The target was a ProQ/FINO family protein: MKPNTETALGAALKSAVQSLSKKKQTEMIADHVYSKFDVFRQFRPLALGIHESLIAALPQFDSTLISRVVANHCRKPRYVKSLARGGKRFDLANKPVGEVSAEEKKAAEQMSAPKPAPAPADAAPAEPAGDAAE

The starting nanobody, numbered sequentially along its chain: EVQLVESGGGVVQPGGSLRLSCAASGFISSLDMMYWYRQAAGIERELIASIFASDIAEYADSVKGRFTISRDNSENTMYLQMNSLRAEDTGLYYCVKEGWNPYTNTVGPDVWGQGTLVTVSS

In silico complex, binder last:
């Protein structure tokens, strides 16, 4: 009753996945992450160190490629806008586990907002330096 | 904090080779994406190569097969080997580090070097 079938199958699956190109593996990981984890599909702010949680949850995939998938996700405009809104950070179970800091929120606001153009400013006032988004 | 300094540019004949280096001052994680861009006079910057970790590289079609990006994380250095150089390869070459923090999942501006000039002329 105690064959190492699950361990042997797990090792065989990991070996087969790792024989694929890095590009293919990255695509498989991304598809799997979006299929399995609501927090990614909903583009909620992710818990600090979420890539480590994913690596632990997905031992069949290469840890460096998992981290690249997280990086690709976090660069998408929809994710950056979620940071700009602020609020809670969520773990892989989609449960709140922290908050977006004021500094992180401000940085995301700057990255997602239209940059003021160096337009002819004869009629337009400069943005205030005060408490508006600073 | 992180600063990037390119070197290895110069004047070379068509068909020649050059090797560019990018030295980083400060910490560069293996999770940071790094790039080479180039800019000819009056033209917008062109992404020509990218590398993630030590072995996940991608290239623009214009340089594929002639240029090789590599990275030595232990020496905090990235390289661009340029072979079979052509006149259209002339330009200012920039080393770039991705402005993303993998632990906080936050974006920031990419870090750019000041560039090294490559001139391919007969």
């Amino acid at each position: 009753m105690k064959p190492n079938t699950e361990t042997a199958l797990g090792a065989a699956l990991k070996s087969a996945v790792q024989s694929l190109s890095k590009k293919k593996q990255t695509e498989m990981i991304a598809d799997h992450v979006y299929s399995k984890f609501d927090v990614f599909r909903q583009f909620r702010p992710l818990a600090l160190g979420i890539h480590e949680s994913l690596i632990a949850a997905l031992p069949q995939f290469d840890s460096t490629l998992i981290s690249r998938v997280v990086a690709n996700h976090c660069r998408k405009p929809r994710y950056v806008k979620s940071l700009a809104r602020g609020g809670k950070r969520f773990d892989l179970a989609n449960k709140p586990v922290g908050e977006v800091s004021a500094e992180e929120k401000k940085a995301a606001e700057q990255m997602s907002a239209p940059k003021p153009a160096p337009a002819p400013a004869d009629a337009a006032p400069a943005e205030p330096a005060g408490d508006a988004a600073e | 904090e992180v600063q990037l300094v390119e070197s290895g540019g110069g004047v070379v004949q068509p068909g020649g080779s050059l090797r560019l280096s990018c030295a980083a001052s400060g910490f560069i994680s293996s999770l940071d994406m790094m790039y080479w861009y180039r800019q000819a006079a009056g033209i917008e910057r062109e992404l020509i190569a990218s590398i993630f970790a030590s072995d996940i590289a991608e290239y623009a079609d214009s340089v594929k097969g002639r240029f090789t990006i590599s990275r030595d994380n232990s020496e905090n250095t990235m390289y661009l080997q340029m072979n079979s150089l052509r006149a259209e390869d002339t330009g200012l070459y920039y080393c770039v580090k991705e402005g993303w923090n993998p632990y906080t999942n936050t974006v920031g501006p990419d870090v750019w070097g000041q560039g090294t000039l490559v001139t391919v002329s007969s």

All structures and binding effects described here were computed, not measured.

The first mutant, Thr104→Ile in CDR3, ranked worse than the starting design. The threonine had rested against target Leu48, with a backbone hydrogen bond to target Arg89. The mutant could not be placed reliably on the target, so the cause remained unclear.

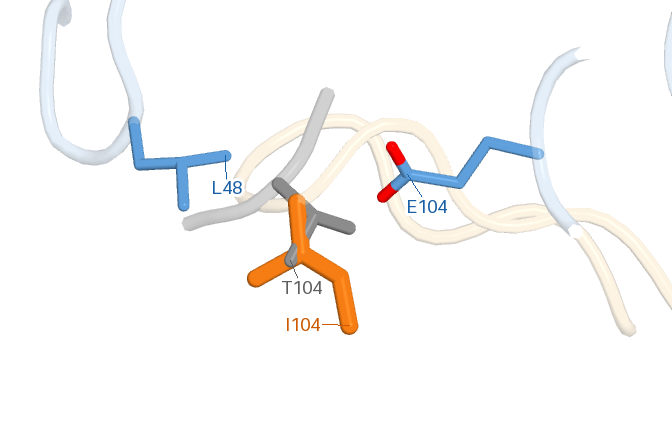
Thr104→Ile beside target Leu48 and Glu104, with the old side chain gray, the new one orange and target residues blue. Here and below, any dashes link polar atoms that lie close in one sampled model; some don't hold up in repeat predictions, and the text doesn't count them.

Leu31→Met/Phe52→Asn, spanning CDR1 and CDR2, was predicted to bind far more weakly. Leu31 had touched target Ser67, and Phe52 had covered Thr64 and Arg68 on the same target helix. No trustworthy pose emerged, and neither replacement could be blamed alone.

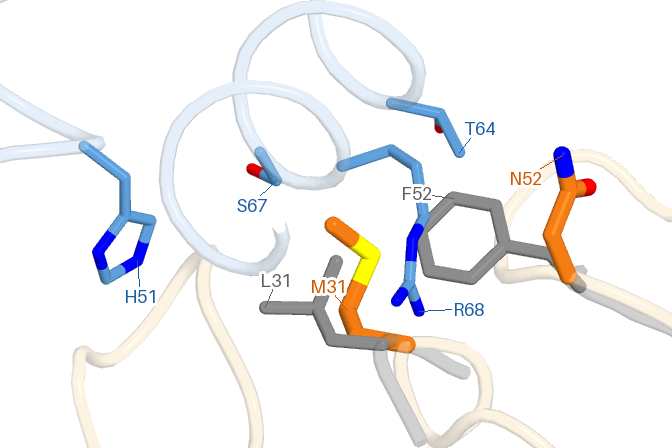
Leu31→Met/Phe52→Asn laid onto the earlier pose, with target His51, Thr64, Ser67 and Arg68.

Trp100→Phe in CDR3 ranked far better and became the parent sequence. The indole had lain across target Val70, Ala71 and Cys74; the phenyl ring kept Ala71 and Cys74, while the binder shifted and its Val107 gained contact with target Arg75. A smaller ring may have let the loop settle more comfortably on this nonpolar helical patch.

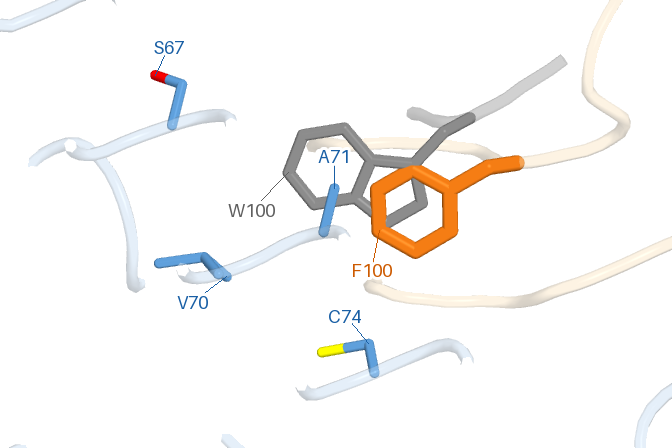
Trp100→Phe with target Ser67, Val70, Ala71 and Cys74.

In CDR2, Asp55→Ile/Ile56→Pro was predicted to destabilize the complex. Both original residues had grazed target Lys22, and Ile56 also target Leu65. Neither replacement held a steady contact, and in the altered pose binder Val107 lost target Met111.

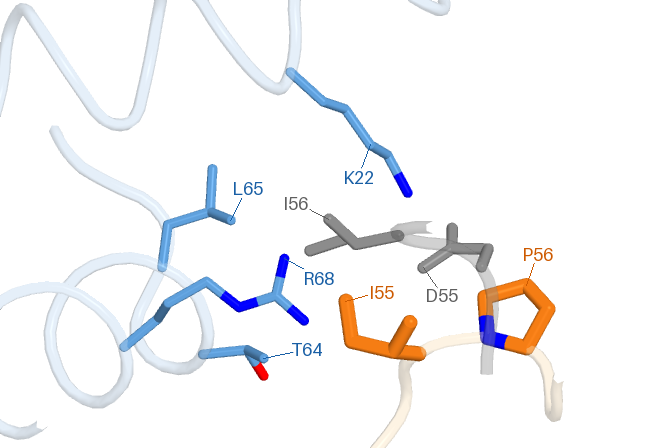
Asp55→Ile/Ile56→Pro near target Lys22, Thr64, Leu65 and Arg68.

Asp55→Ile on its own also ranked worse than the parent sequence. The light contact with target Lys22 disappeared, suggesting that an acid near this lysine offered an electrostatic benefit that isoleucine could not.

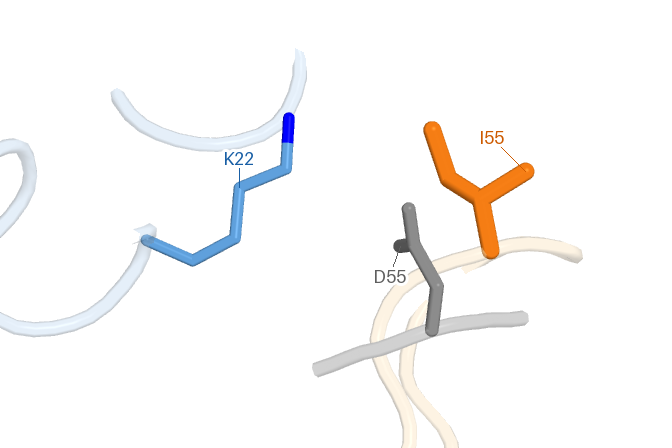
Asp55→Ile near target Lys22.

With Met33→Glu/Tyr35→Trp in CDR1, predicted binding was much weaker. Met33 had brushed target Arg68, and Tyr35 target Arg75. Glutamate and tryptophan can both pair well with arginine, but this mutant had no dependable pose from which to read what happened.

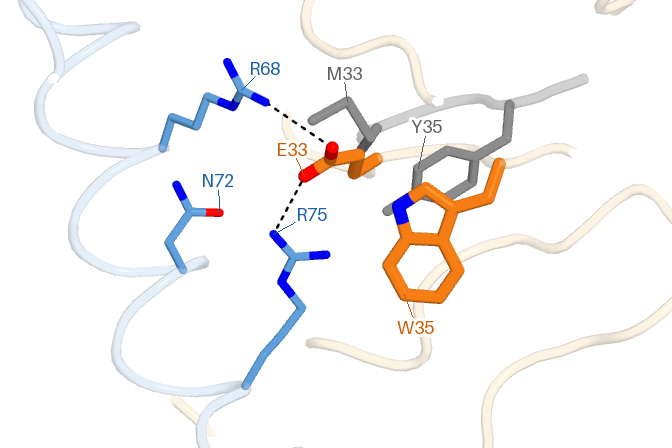
Met33→Glu/Tyr35→Trp with target Arg68, Asn72 and Arg75.

Asn105→Phe in CDR3 ranked far worse. The asparagine had nestled against target Cys74 and Tyr79, whereas the ring met target Leu48, Ile50, Val70 and Cys74. The binder moved, and its Pro102 and Tyr103 lost their backbone hydrogen bonds to target His51 and Gly49. Despite its new hydrophobic contacts, the ring was probably too bulky for this site.

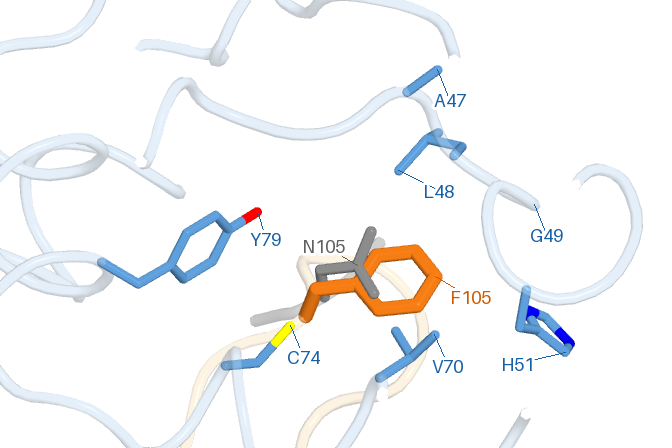
Asn105→Phe among target Leu48, Gly49, His51, Val70, Cys74 and Tyr79.

The Tyr103→Phe mutant was predicted to bind more weakly. Either CDR3 residue lay against target Leu48 and Gly49 and made the same main-chain hydrogen bond to Gly49. The contacts therefore did not explain why removing the hydroxyl mattered.

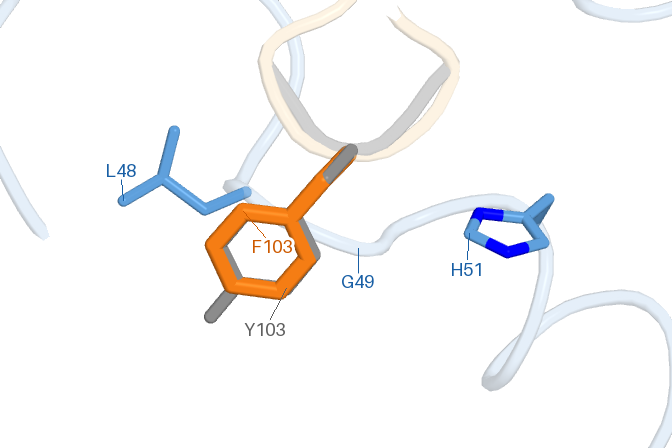
Tyr103→Phe beside target Leu48, Gly49 and His51.

Thr104→Tyr/Val107→Phe was predicted to destabilize the complex severely. Tyr104 kept target Leu48 but lacked the bond to target Arg89, while Phe107 traded target Val80 for Cys74. The pose changed, and binder Glu98 stopped packing against target Arg75. The added bulk in CDR3 may have unseated the loop, though the two rings were not tested separately.

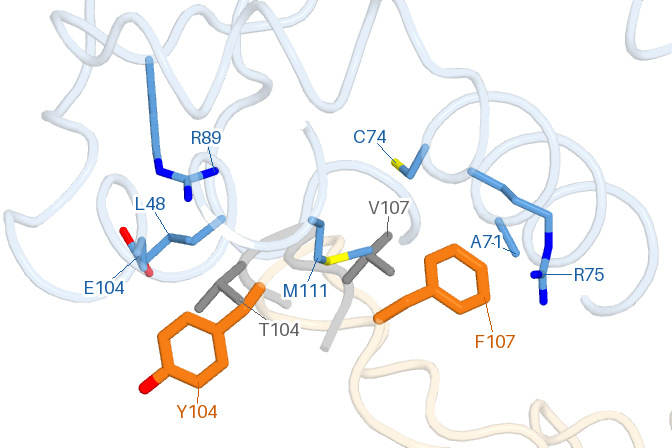
Thr104→Tyr/Val107→Phe with target Leu48, Cys74, Arg75, Arg89 and Met111.

Asn105→Gly/Val107→Gly ranked far worse than the parent sequence. It removed the side chains that had met target Cys74 and Tyr79 (Asn105) and target Arg75, Val80 and Met111 (Val107). No convincing pose remained; lost packing and a floppier CDR3 were both plausible causes.

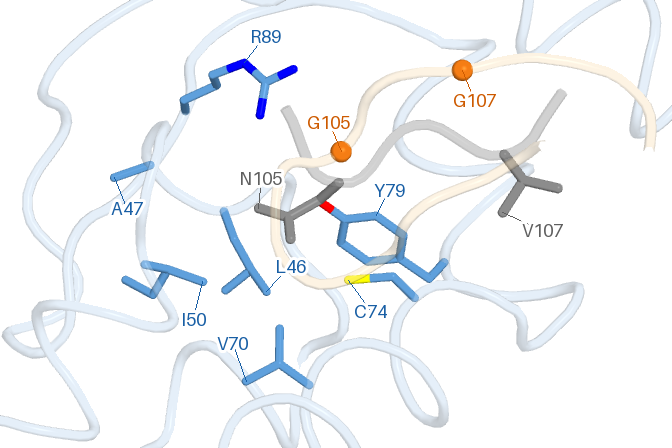
Asn105→Gly/Val107→Gly superposed on the earlier pose, with target Ala47, Ile50, Cys74 and Tyr79.

Phe100→Trp/Gly108→Thr gave weaker predicted binding. The restored indole regained target Val70 as the binder shifted, and Thr108, like the glycine, only skimmed target Met111. This agreed with the earlier preference for phenylalanine, although the threonine may have contributed.

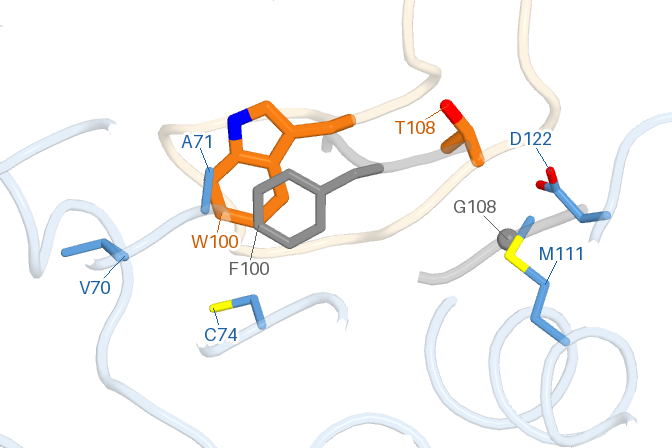
Phe100→Trp/Gly108→Thr with target Val70, Ala71, Cys74 and Met111.

Gly108→Asp ranked about level with the parent sequence and was not kept. This CDR3 position still made only glancing contact with target Met111, and neighboring binder Val107 lost its hold on that methionine. Position 108 apparently had room for a side chain, but the acid found no partner.

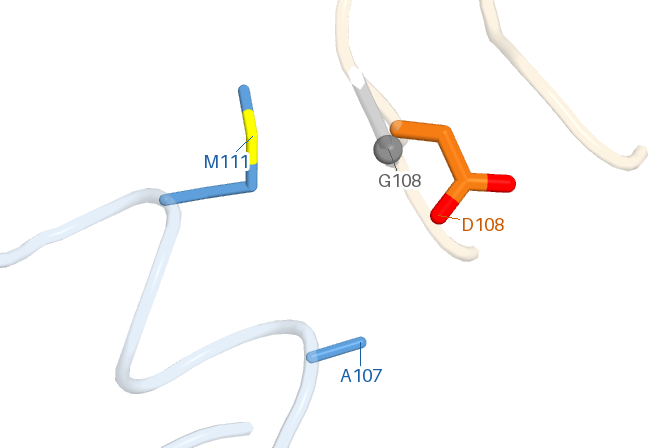
Gly108→Asp near target Ala107 and Met111.

Further along CDR3, Pro109→Tyr was predicted to destabilize the complex. Tyrosine kept the proline's contact with target Met111 and reached target Lys115. As the binder moved, its Ile56 gained target Thr64 and its Leu31 left target Ser67. The proline's rigidity may have been worth more than the longer reach.

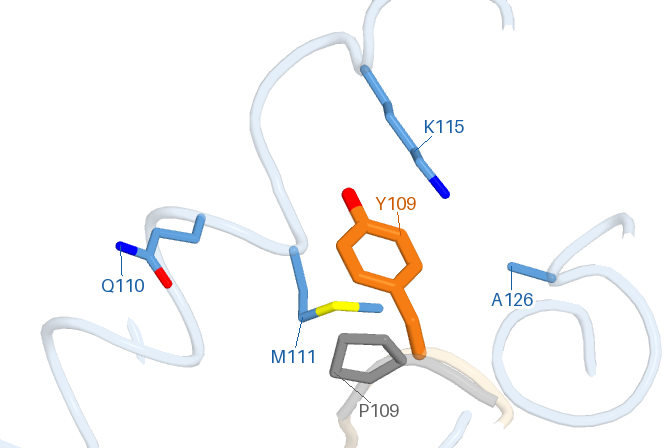
Pro109→Tyr with target Gln110, Met111 and Lys115.

Phe52→Pro/Ile56→Leu left predicted binding essentially unchanged, and the parent sequence stayed. Pro52 gave up the ring's contacts with target Thr64 and Arg68, while Leu56 leaned on target Lys23 rather than grazing Lys22 and Leu65. In the new pose, target Arg75 lost its packing with binder Glu98 but gained packing with Met33 and a backbone hydrogen bond from Leu31. These CDR1 contacts may have compensated.

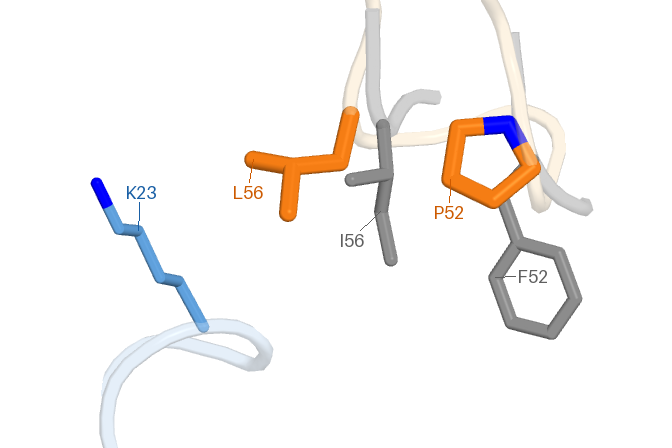
Phe52→Pro/Ile56→Leu near target Lys23, with the old binder laid onto the new pose.

The CDR3 mutant Glu98→Tyr/Thr106→Val ranked far worse. Glu98 had formed a salt bridge with target Arg75, whereas Tyr98 lay against target Met111. Thr106 had lightly touched target Leu83, Arg89 and Glu104; valine retained only Glu104. The binder also shifted, its Leu31 and Val107 losing target Ser67 and Met111. The broken charge pair was the likeliest cause, though it was not isolated.

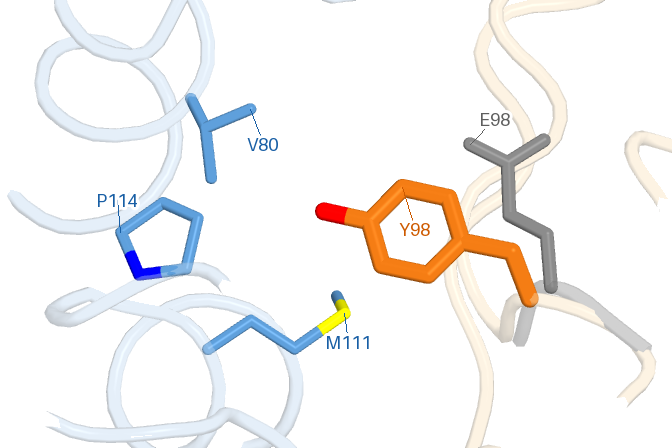
Glu98→Tyr with target Val80, Met111 and Pro114, the old binder superposed on the new pose.

Ser54→Val/Ala57→Pro ranked about the same and was not carried forward. Neither CDR2 position engaged the target steadily, before or after. Binder Leu31 and Glu98 gained backbone hydrogen bonds to target Arg75 in a shifted pose, perhaps offsetting packing lost by binder Phe52, Glu98 and Val107.

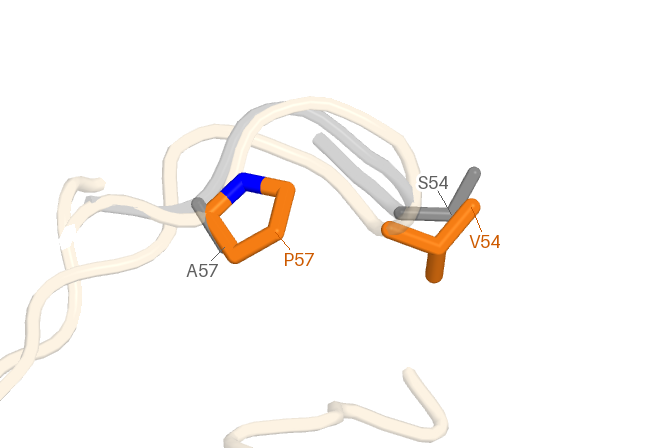
Ser54→Val/Ala57→Pro, with the old binder laid onto the new pose and no target residue close enough to draw.

Thr104→Asp/Gly108→His was predicted to bind more tightly and became the parent sequence. Asp104 only brushed target Leu48 and Gly49, without the threonine's bond to target Arg89, and His108 stayed at the margin of target Met111. The binder resettled: its Pro102 and Tyr103 lost their backbone hydrogen bonds, while its Leu31, Phe100 and Asn105 gained packing on target Thor64, Val70 and Leu48, respectively. The benefit seemed to come from this rearrangement, and neither replacement could be credited alone.

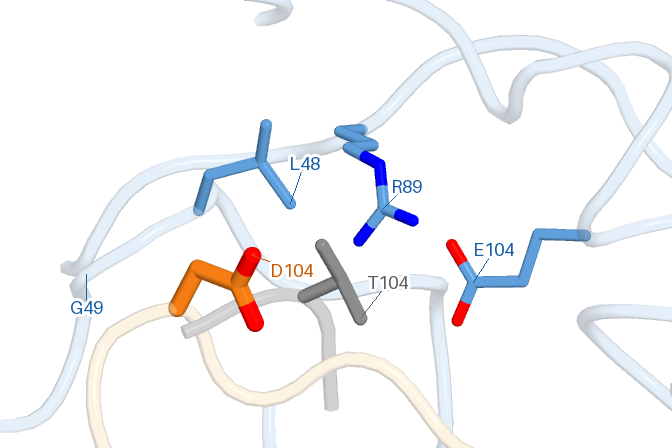
Thr104→Asp with target Leu48, Gly49, Arg89 and Glu104.

The best design overall carried Trp100→Phe/Thr104→Asp/Gly108→His and ranked far better than the start, with an interface modelled at moderate confidence: EVQLVESGGGVVQPGGSLRLSCAASGFISSLDMMYWYRQAAGIERELIASIFASDIAEYADSVKGRFTISRDNSENTMYLQMNSLRAEDTGLYYCVKEGFNPYDNTVHPDVWGQGTLVTVSS

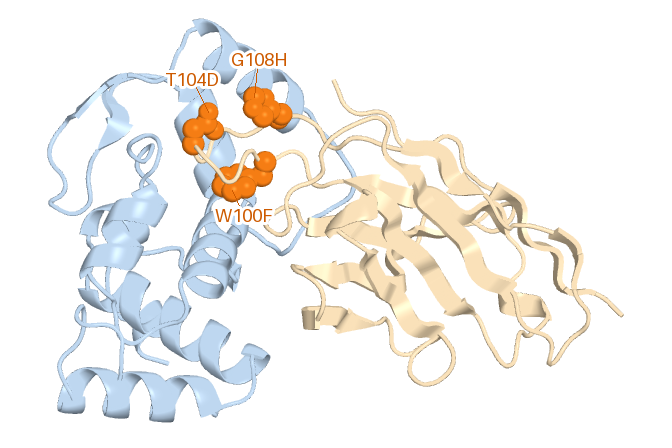
The whole final complex, with the target pale blue, the binder pale orange and side chains differing from the start as orange spheres.

The predictions favored a binder that gripped this target mainly through CDR3. Position 100 did best with a compact aromatic ring, phenylalanine rather than tryptophan, against target Val70, Ala71 and Cys74. Acids appeared to suit the nearby arginines: in the final model, binder Glu98 bridged to target Arg68 and Arg75, and binder Asp110 also to Arg75. Small, polar Asn105 hydrogen-bonded to the target backbone at Ala47, Gly49 and Ile50, while Val107 offered a modest hydrophobic group to target Cys74, Leu83 and Met111.

Around that core, the predictions favored keeping binder Asp55, Tyr103 and Pro109, and taking Asp104 and His108 as a pair. Binder Leu31, Met33 and Phe52 covered target Thr64 and Arg68, although Phe52 was dispensable in one combination. The changes to avoid were hydrophobic replacements at 55 or 104 and a bulky ring at 105, along with, on the evidence of double mutants only, a ring at 107, glycines at 105 and 107, and loss of the acid at 98.